Nanobody mutations against a VapC family toxin

Target, a type II toxin-antitoxin system VapC family toxin from Burkholderiales: MIYVDTSAWIALQLHEAKTEAVQAWVEARGMTGLACAEWVKTEYASALSIKRRRGDIDDNHFERAHRAFGKICVAGPTWLSVETPDFFEAARLCADPATKMRAGDALHLAVAMRCQCTEFLSLDMVLNDNAKRLGLGAITL

Starting nanobody binder, numbered sequentially along the chain: DVQLQESGGGLVQAGGSLRLSCAASGSLLSMYLVGWWRQAPGKEREFVARILRTGGTRLADSVKGRFTISIDSAENTLALQMNRLKPEDTAVYYCFAYDNRDYWGQGTQVTVSS

The predicted pose of the binder on its target:
């Protein structure tokens, strides 16, 4: 399975610097064999609300992005549960200052490792570097 | 505070086998991850194989079916059995462990002659 973090889903649905790269990658690959943690649902909703409060997107874009993600939740990737051991391992990763990881990012990596994902897609270079360090095939777009 | 020491490297003909071993001063079974990375001349260090604390194993695609990774809990050693070696497997092989920080061995040279 390829684990996909929230940054890629945001870029896919909004006009971000990497939107074209993510769209092309998904078109070439399809949704089969993609996985992400349920945590992505929380982060995606939070990110859209932040962008709306800042004025980066209007009400129409906000609603369209929520609807598009709703379709992904139903028919897209495999959704992985977040378990108590994931929080423990994410905390250990964050306790290592050399990782430079934020709490939410470390949780993605812990879930991907526990669920035996082989590859990891993120638009965050710090998270990709840590994925490589832990033996995941990090996909850089 | 964890020290890793590799052994078992050397020169071998293509098609041959080697077994690498890594002795650790601390419990390998308590580590989040233990494994092997390698670095060929002029290349970046690359993943070879690892074992998670939960027992899950992963091997790089380039070595699947040829290499096997295991822990001997009684001896507290990590092993890499390398079969059907190719010239492309020539590298310095590093034992690696992770738990709150990185632990690296000094590396052992594996040279596969054609």
């Amino acid at each position: 399975m390829i684990y996909v973090d929230t940054s890629a889903w945001i870029a896919l649905q909004l006009h971000e610097a990497k939107t074209e790269a993510v769209q092309a990658w998904v078109e070439a690959r399809g949704m089969t064999g993609l996985a992400c943690a349920e945590w992505v649902k929380t982060e995606y909703a939070s990110a859209l609300s932040i962008k709306r409060r800042r004025g980066d997107i209007d009400d129409n874009h906000f609603e369209r992005a929520h609807r598009a993600f709703g379709k992904i939740c139903v028919a897209g990737p495999t959704w992985l549960s977040v378990e108590t051991p994931d929080f423990f391992e994410a905390a250990r990763l964050c306790a290592d200052p050399a990782t430079k990881m934020r709490a939410g990012d470390a949780l993605h990596l812990a879930v991907a490792m526990r669920c035996q994902c082989t590859e990891f897609l993120s638009l965050d270079m710090v998270l990709n570097d840590n994925a490589k360090r832990l033996g995941l095939g990090a996909i850089t777009l | 505070d964890v020290q890793l020491q590799e052994s078992g490297g050397g020169l071998v003909q293509a098609g041959g086998s080697l077994r690498l071993s890594c002795a650790a001063s601390g419990s390998l079974l308590s580590m989040y991850l233990v494994g092997w990375w390698r670095q060929a001349p002029g290349k970046e260090r690359e993943f070879v194989a690892r074992i998670l604390r939960t027992g899950g194993t992963r091997l790089a695609d380039s070595v699947k079916g040829r290499f096997t990774i295991s822990i001997d809990s009684a001896e507290n050693t990590l092993a890499l059995q390398m079969n059907r070696l190719k010239p492309e497997d020539t590298a310095v092989y590093y034992c690696f462990a992770y738990d709150n920080r990185d632990y690296w061995g000094q590396g052992t040279q594996v040279t596969v002659s054609s």

All structures and changes in binding given here are computed predictions, not measurements.

1. Upon R58K + Y98Q + R101K, the complex is predicted to form much less readily. In the starting binder, R58 in CDR2 hydrogen-bonds to the backbone of target T118 and G135. In CDR3, Y98 lies against target L93, D96, R133 and L134 and hydrogen-bonds to D96, while R101 only grazes D96 and R133. The variant has no reliable pose. Lysine lacks arginine's broad hydrogen-bonding group and glutamine lacks the ring, but the loss cannot be assigned to one mutation. The starting design remains the running best.

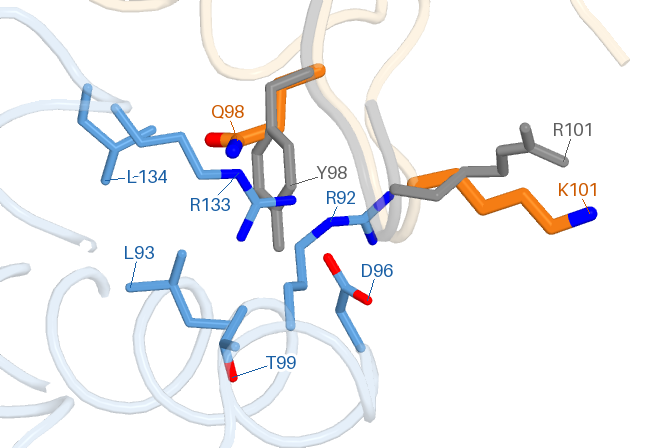
Y98Q + R101K, overlaid on the earlier pose near target L93, D96, R133 and L134, with old side chains gray, new ones orange and target residues blue. In every panel, a dashed line is a polar contact in that particular model; the discussion ignores those that don't recur across predictions.

2. T54N + Y98H + N100F, compared with the running best, produces tighter predicted binding. In CDR2, T54 has no stable contact, and N54 just reaches target R114. H98 trades the tyrosine's contacts for a hydrogen bond to the backbone of target R92. N100 only skims target R92, A95 and D96, whereas F100 packs against R92 and A95. Binder Y32 and D102 gain packing on target L93 and R133 respectively, and binder L33 loosens from L134. A ring at 100 plausibly suits the aliphatic stem of R92, though no mutation is tested alone. All three are carried forward.

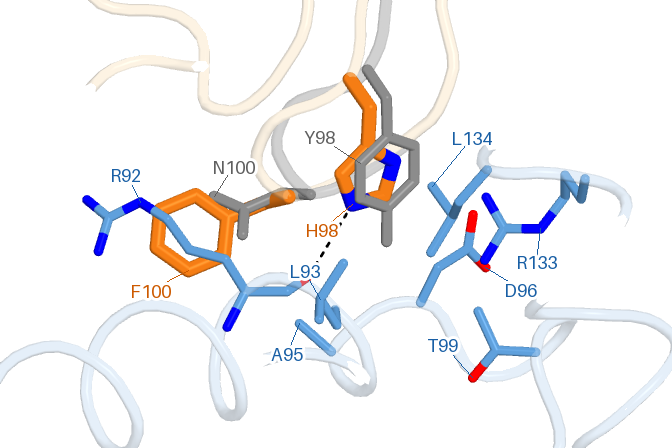
Y98H + N100F beside target R92, L93, A95, D96, R133 and L134.

3. D99T is a large predicted regression from the running best. Binder D99, in CDR3, rests against target R92 and forms a salt bridge with it. With threonine, the model cannot place the binder with confidence. Threonine is neutral, so the missing charge pair is the likely cause. D99 stays.

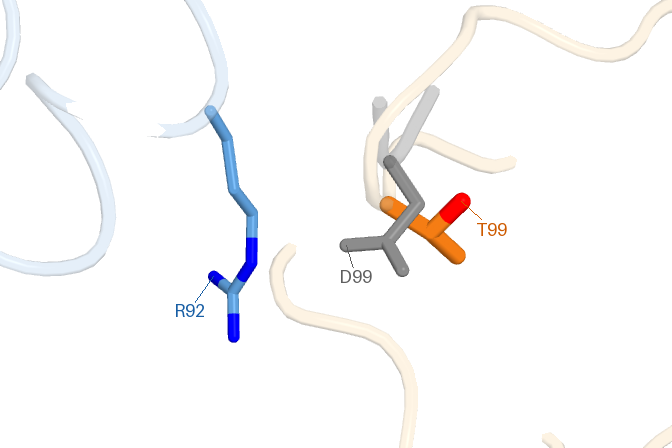
D99T beside target R92.

4. All told, the L33I variant is predicted to bind the target more strongly. Binder L33, in CDR1, is only at the fringe of target M113 and L134, while I33 packs against M113. Binder T57 also gains a backbone hydrogen bond to target Q116, and binder H98 settles against L93. Isoleucine is the same size as leucine but branches nearer the backbone, which suggests a better fit to this hydrophobic patch. I33 joins the running best.

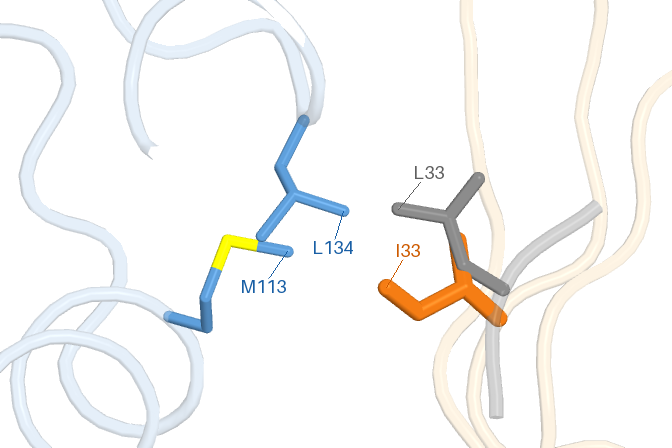
L33I beside target M113 and L134.

5. Under the N54A variant, interaction with the target is expected to be strongly disfavoured. Binder N54 makes only glancing contact with target R114, and A54 makes no lasting contact. Binder R50 and T57 both lose their hydrogen bonds to target Q116. The direct contact is too slight to explain so large a drop, although asparagine may help hold CDR2 in shape. N54 is kept.

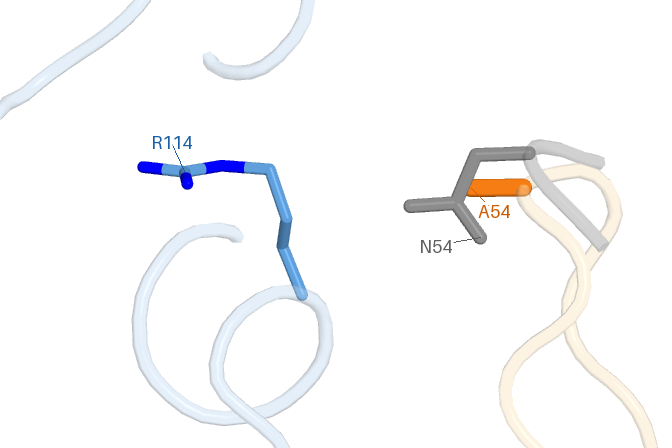
N54A beside target R114.

6. For this binder, R50V greatly hinders predicted binding. Binder R50, in CDR2, hydrogen-bonds to target Q116, and the valine variant yields no dependable pose. Valine is short and has no side-chain donor, so the position probably needs reach and polarity. The running best is unchanged.

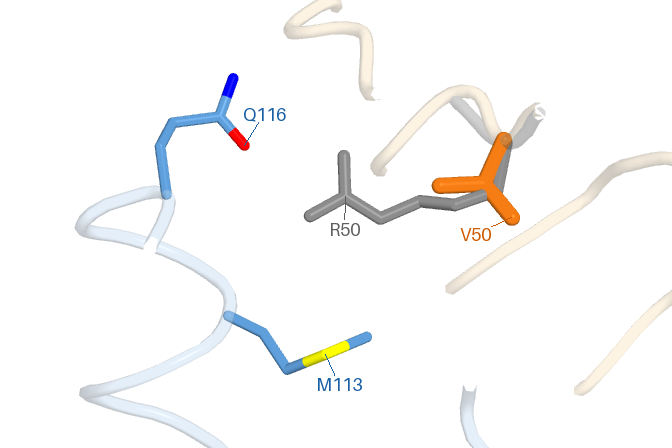
R50V, overlaid on the earlier pose near target M113 and Q116.

7. Upon R50Y + T57S + R101L, the modelled complex forms far less readily. In the running best, R50 and the backbone of T57 hydrogen-bond to target Q116, and R101 lies against target D96. The variant's placement is uncertain. Both arginines give way to uncharged residues, and round 6 makes the loss of R50 a reasonable suspect, but tyrosine is not tested there alone. None of these is kept.

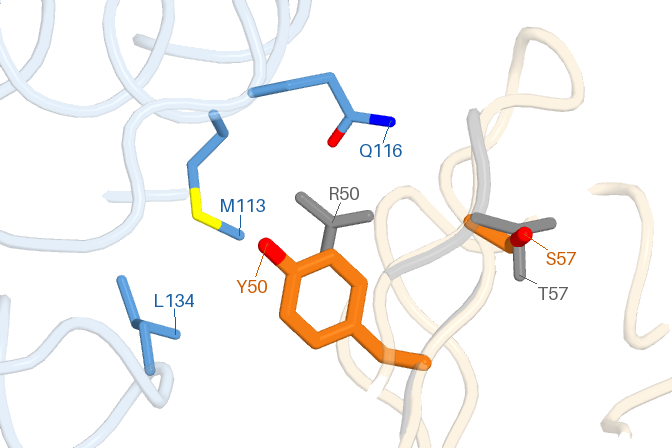
R50Y + T57S, overlaid on the earlier pose near target M113, Q116 and L134.

8. D102G, set against the running best, produces much looser predicted binding. Binder D102, in CDR3, forms a salt bridge with target R133. With glycine, no trustworthy pose emerges. Glycine removes the charge and makes the loop more flexible, and either could contribute. D102 stays.

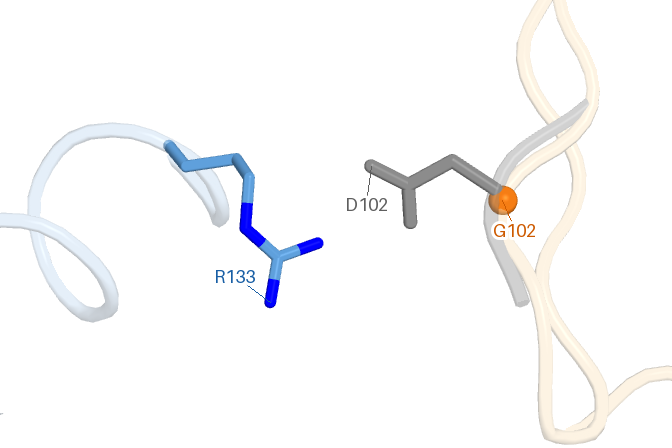
D102G, overlaid on the earlier pose near target R133.

9. I33V + L52F + T57S is a large step down from the running best in predicted binding. Binder I33 and L52 both pack against target M113. The smaller V33 only brushes M113 and L134, while the larger F52, in CDR2, covers M113 and L136. S57 lacks the backbone hydrogen bond that T57 makes to target Q116. Binder R50 moves from Q116 to the G135 backbone, and binder Y32 and H98 pick up M113 and L134 respectively. Binder E44 loses a salt bridge to target K132, and binder R58 comes off T118. The fit around M113 may be sensitive to size, but the mutations cannot be separated. All are dropped.

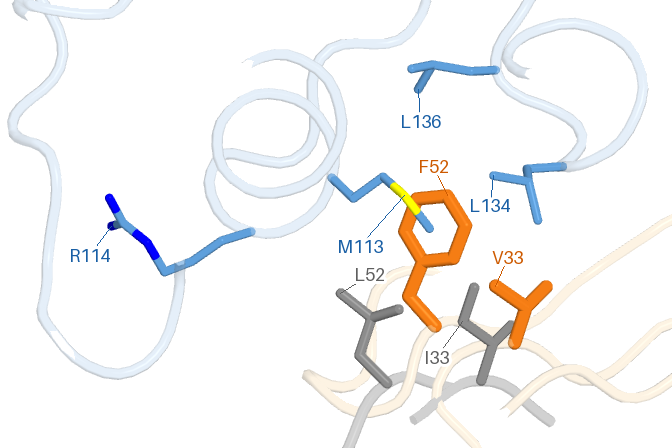
L52F + I33V beside target M113, R114, L134 and L136.

10. All told, the R53S variant is predicted to bind more weakly. Binder R53, in CDR2, packs against target F88 and forms a salt bridge with E89, though it sits near the like charge of R92. S53 makes only a hydrogen bond to E89. Binder S30 and Y32 gain contact with R92, and binder F100 with F88, while binder H98 and D99 lose packing on L93 and R92 respectively. The salt bridge and long side chain appear to be worth more than relief from repulsion. R53 is retained.

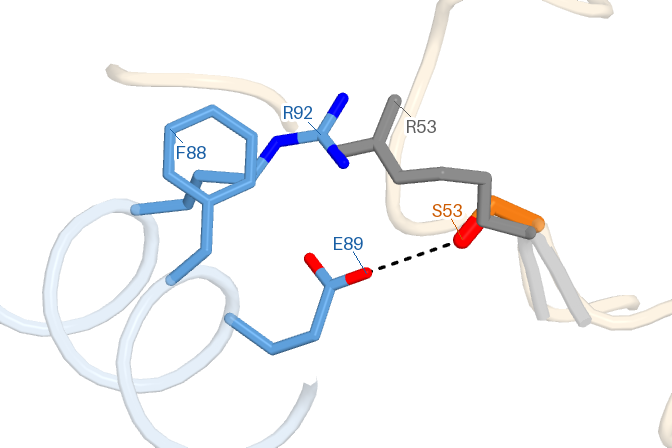
R53S beside target F88, E89 and R92.

11. Under G56S + R58L + H98V, interaction with the target is predicted to be heavily disfavoured. Binder G56, in CDR2, is barely in reach of target Q116. R58 lies on target T118 and hydrogen-bonds to the G135 backbone, while H98 bonds to the R92 backbone and packs against L93. The variant finds no well-defined pose. Leucine and valine side chains cannot make those hydrogen bonds, a plausible cost, though the share of each mutation is unknown. The running best stands.

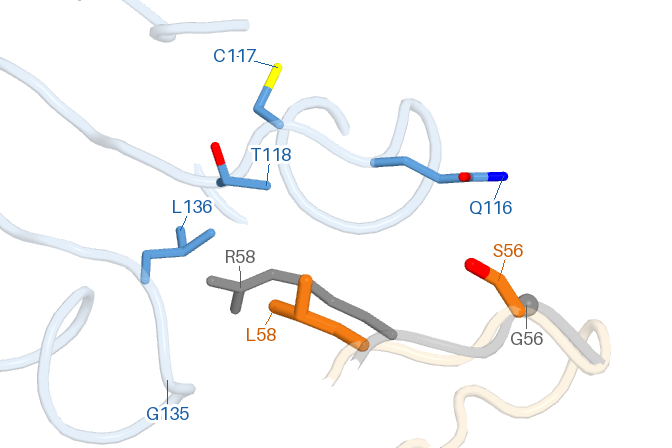
R58L + G56S beside target Q116, T118, G135 and L136.

12. For this binder, Y32Q greatly helps predicted binding. Binder Y32, in CDR1, rests against target E89 and L93 without hydrogen-bonding. Q32 hydrogen-bonds to both the side chain and backbone of E89, and packs against R92 and L93. A slim, flexible amide seems to suit this partly charged helix surface better than a bulky ring. Binder I33 gains target L134, and binder R50 turns to pack on G135 and bond to its backbone. The bonds from binder R50 and T57 to target Q116 disappear, as does the salt bridge from binder E44 to target K132, so these are apparently dispensable here. Q32 is carried forward.

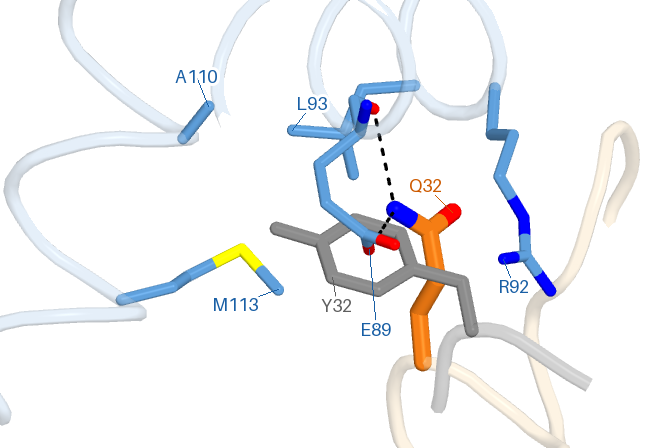
Y32Q beside target E89, R92, L93 and M113.

13. Upon D102N, the complex is predicted to form much less readily. Binder D102 packs against target R133 and pairs with its charge. In the variant the pose shifts: N102 lies against target E20, and binder Q32 loses its hydrogen bonds to E89 and its packing on R92. Asparagine keeps nearly the shape of aspartate, so this result points to the charge as what matters. The mutation is not kept.

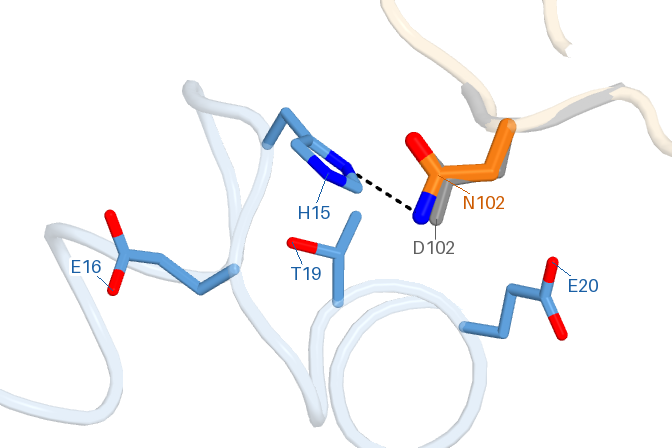
D102N, with the old binder overlaid on the new pose, near target H15, E16, T19 and E20.

14. R58Q, compared with the running best, produces looser predicted binding. Binder R58 hydrogen-bonds to the backbone of target T118 and G135 and lies along L136 and G137. Q58 merely packs on T118. Binder I33 comes off L134, R50 comes off G135, and N54 loses a hydrogen bond to the M113 backbone. In exchange, binder E44 regains target K132, R50 bonds to the L134 backbone, and F100 packs on A95. Glutamine is probably too short to bridge the target's loops as arginine does, which also fits the lysine and leucine variants, whose side chains lack arginine's forked donor group. R58 stays.

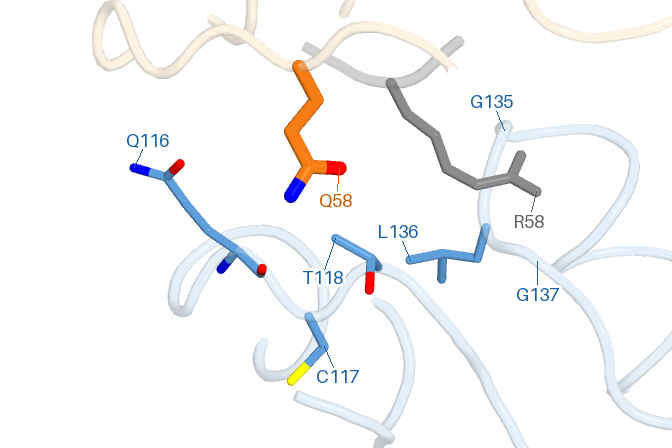
R58Q beside target T118, G135, L136 and G137.

15. D102I is a large predicted regression from the running best. Isoleucine cannot reproduce the salt bridge from binder D102 to target R133, and the variant has no reliable pose. Together with glycine and asparagine, this suggests that neither bulk nor neutral polarity replaces the negative charge. D102 is retained.

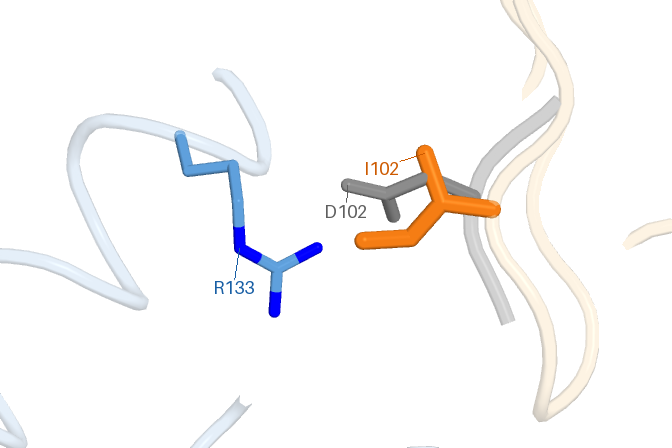
D102I, overlaid on the earlier pose near target R133.

The overall best is the round 12 design, carrying Y32Q + L33I + T54N + Y98H + N100F. It is predicted to bind far better than the starting design, and its interface is modelled with confidence.

Final sequence: DVQLQESGGGLVQAGGSLRLSCAASGSLLSMQIVGWWRQAPGKEREFVARILRNGGTRLADSVKGRFTISIDSAENTLALQMNRLKPEDTAVYYCFAHDFRDYWGQGTQVTVSS

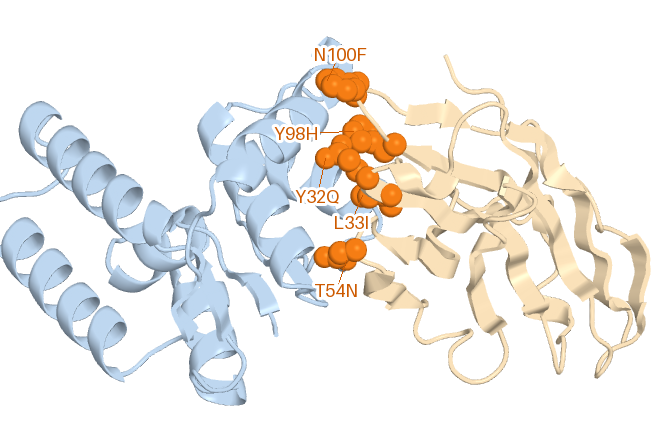
The whole final complex, with the target pale blue, the binder pale orange and side chains that differ from the start as orange spheres.

The predictions favour a binder that matches the charges on the target's helices: aspartates at 99 and 102 for target R92 and R133, and arginine at 53 for target E89. They also favour glutamine over tyrosine at 32, where it hydrogen-bonds to E89. The hydrophobic patch at target M113 and L134 is best met by isoleucine at 33, alongside binder L52. The binder's framework residues W37 and F47 cover target G135, though neither is varied.

On the target's loops, the predictions favour long hydrogen-bond donors, with binder R50 reaching the G135 backbone and R58 the T118 and G135 backbones. Binder N54 ends up bonded to target Q116 and the backbone of M113 and R114. Binder H98 and F100 both hydrogen-bond to the R92 backbone, with H98 packing on L134 and F100 on F88 and R92, but their individual benefit is untested. The changes to avoid, by these predictions, are neutralising binder D99 or D102, shortening R50, R53 or R58, and trimming N54 to alanine.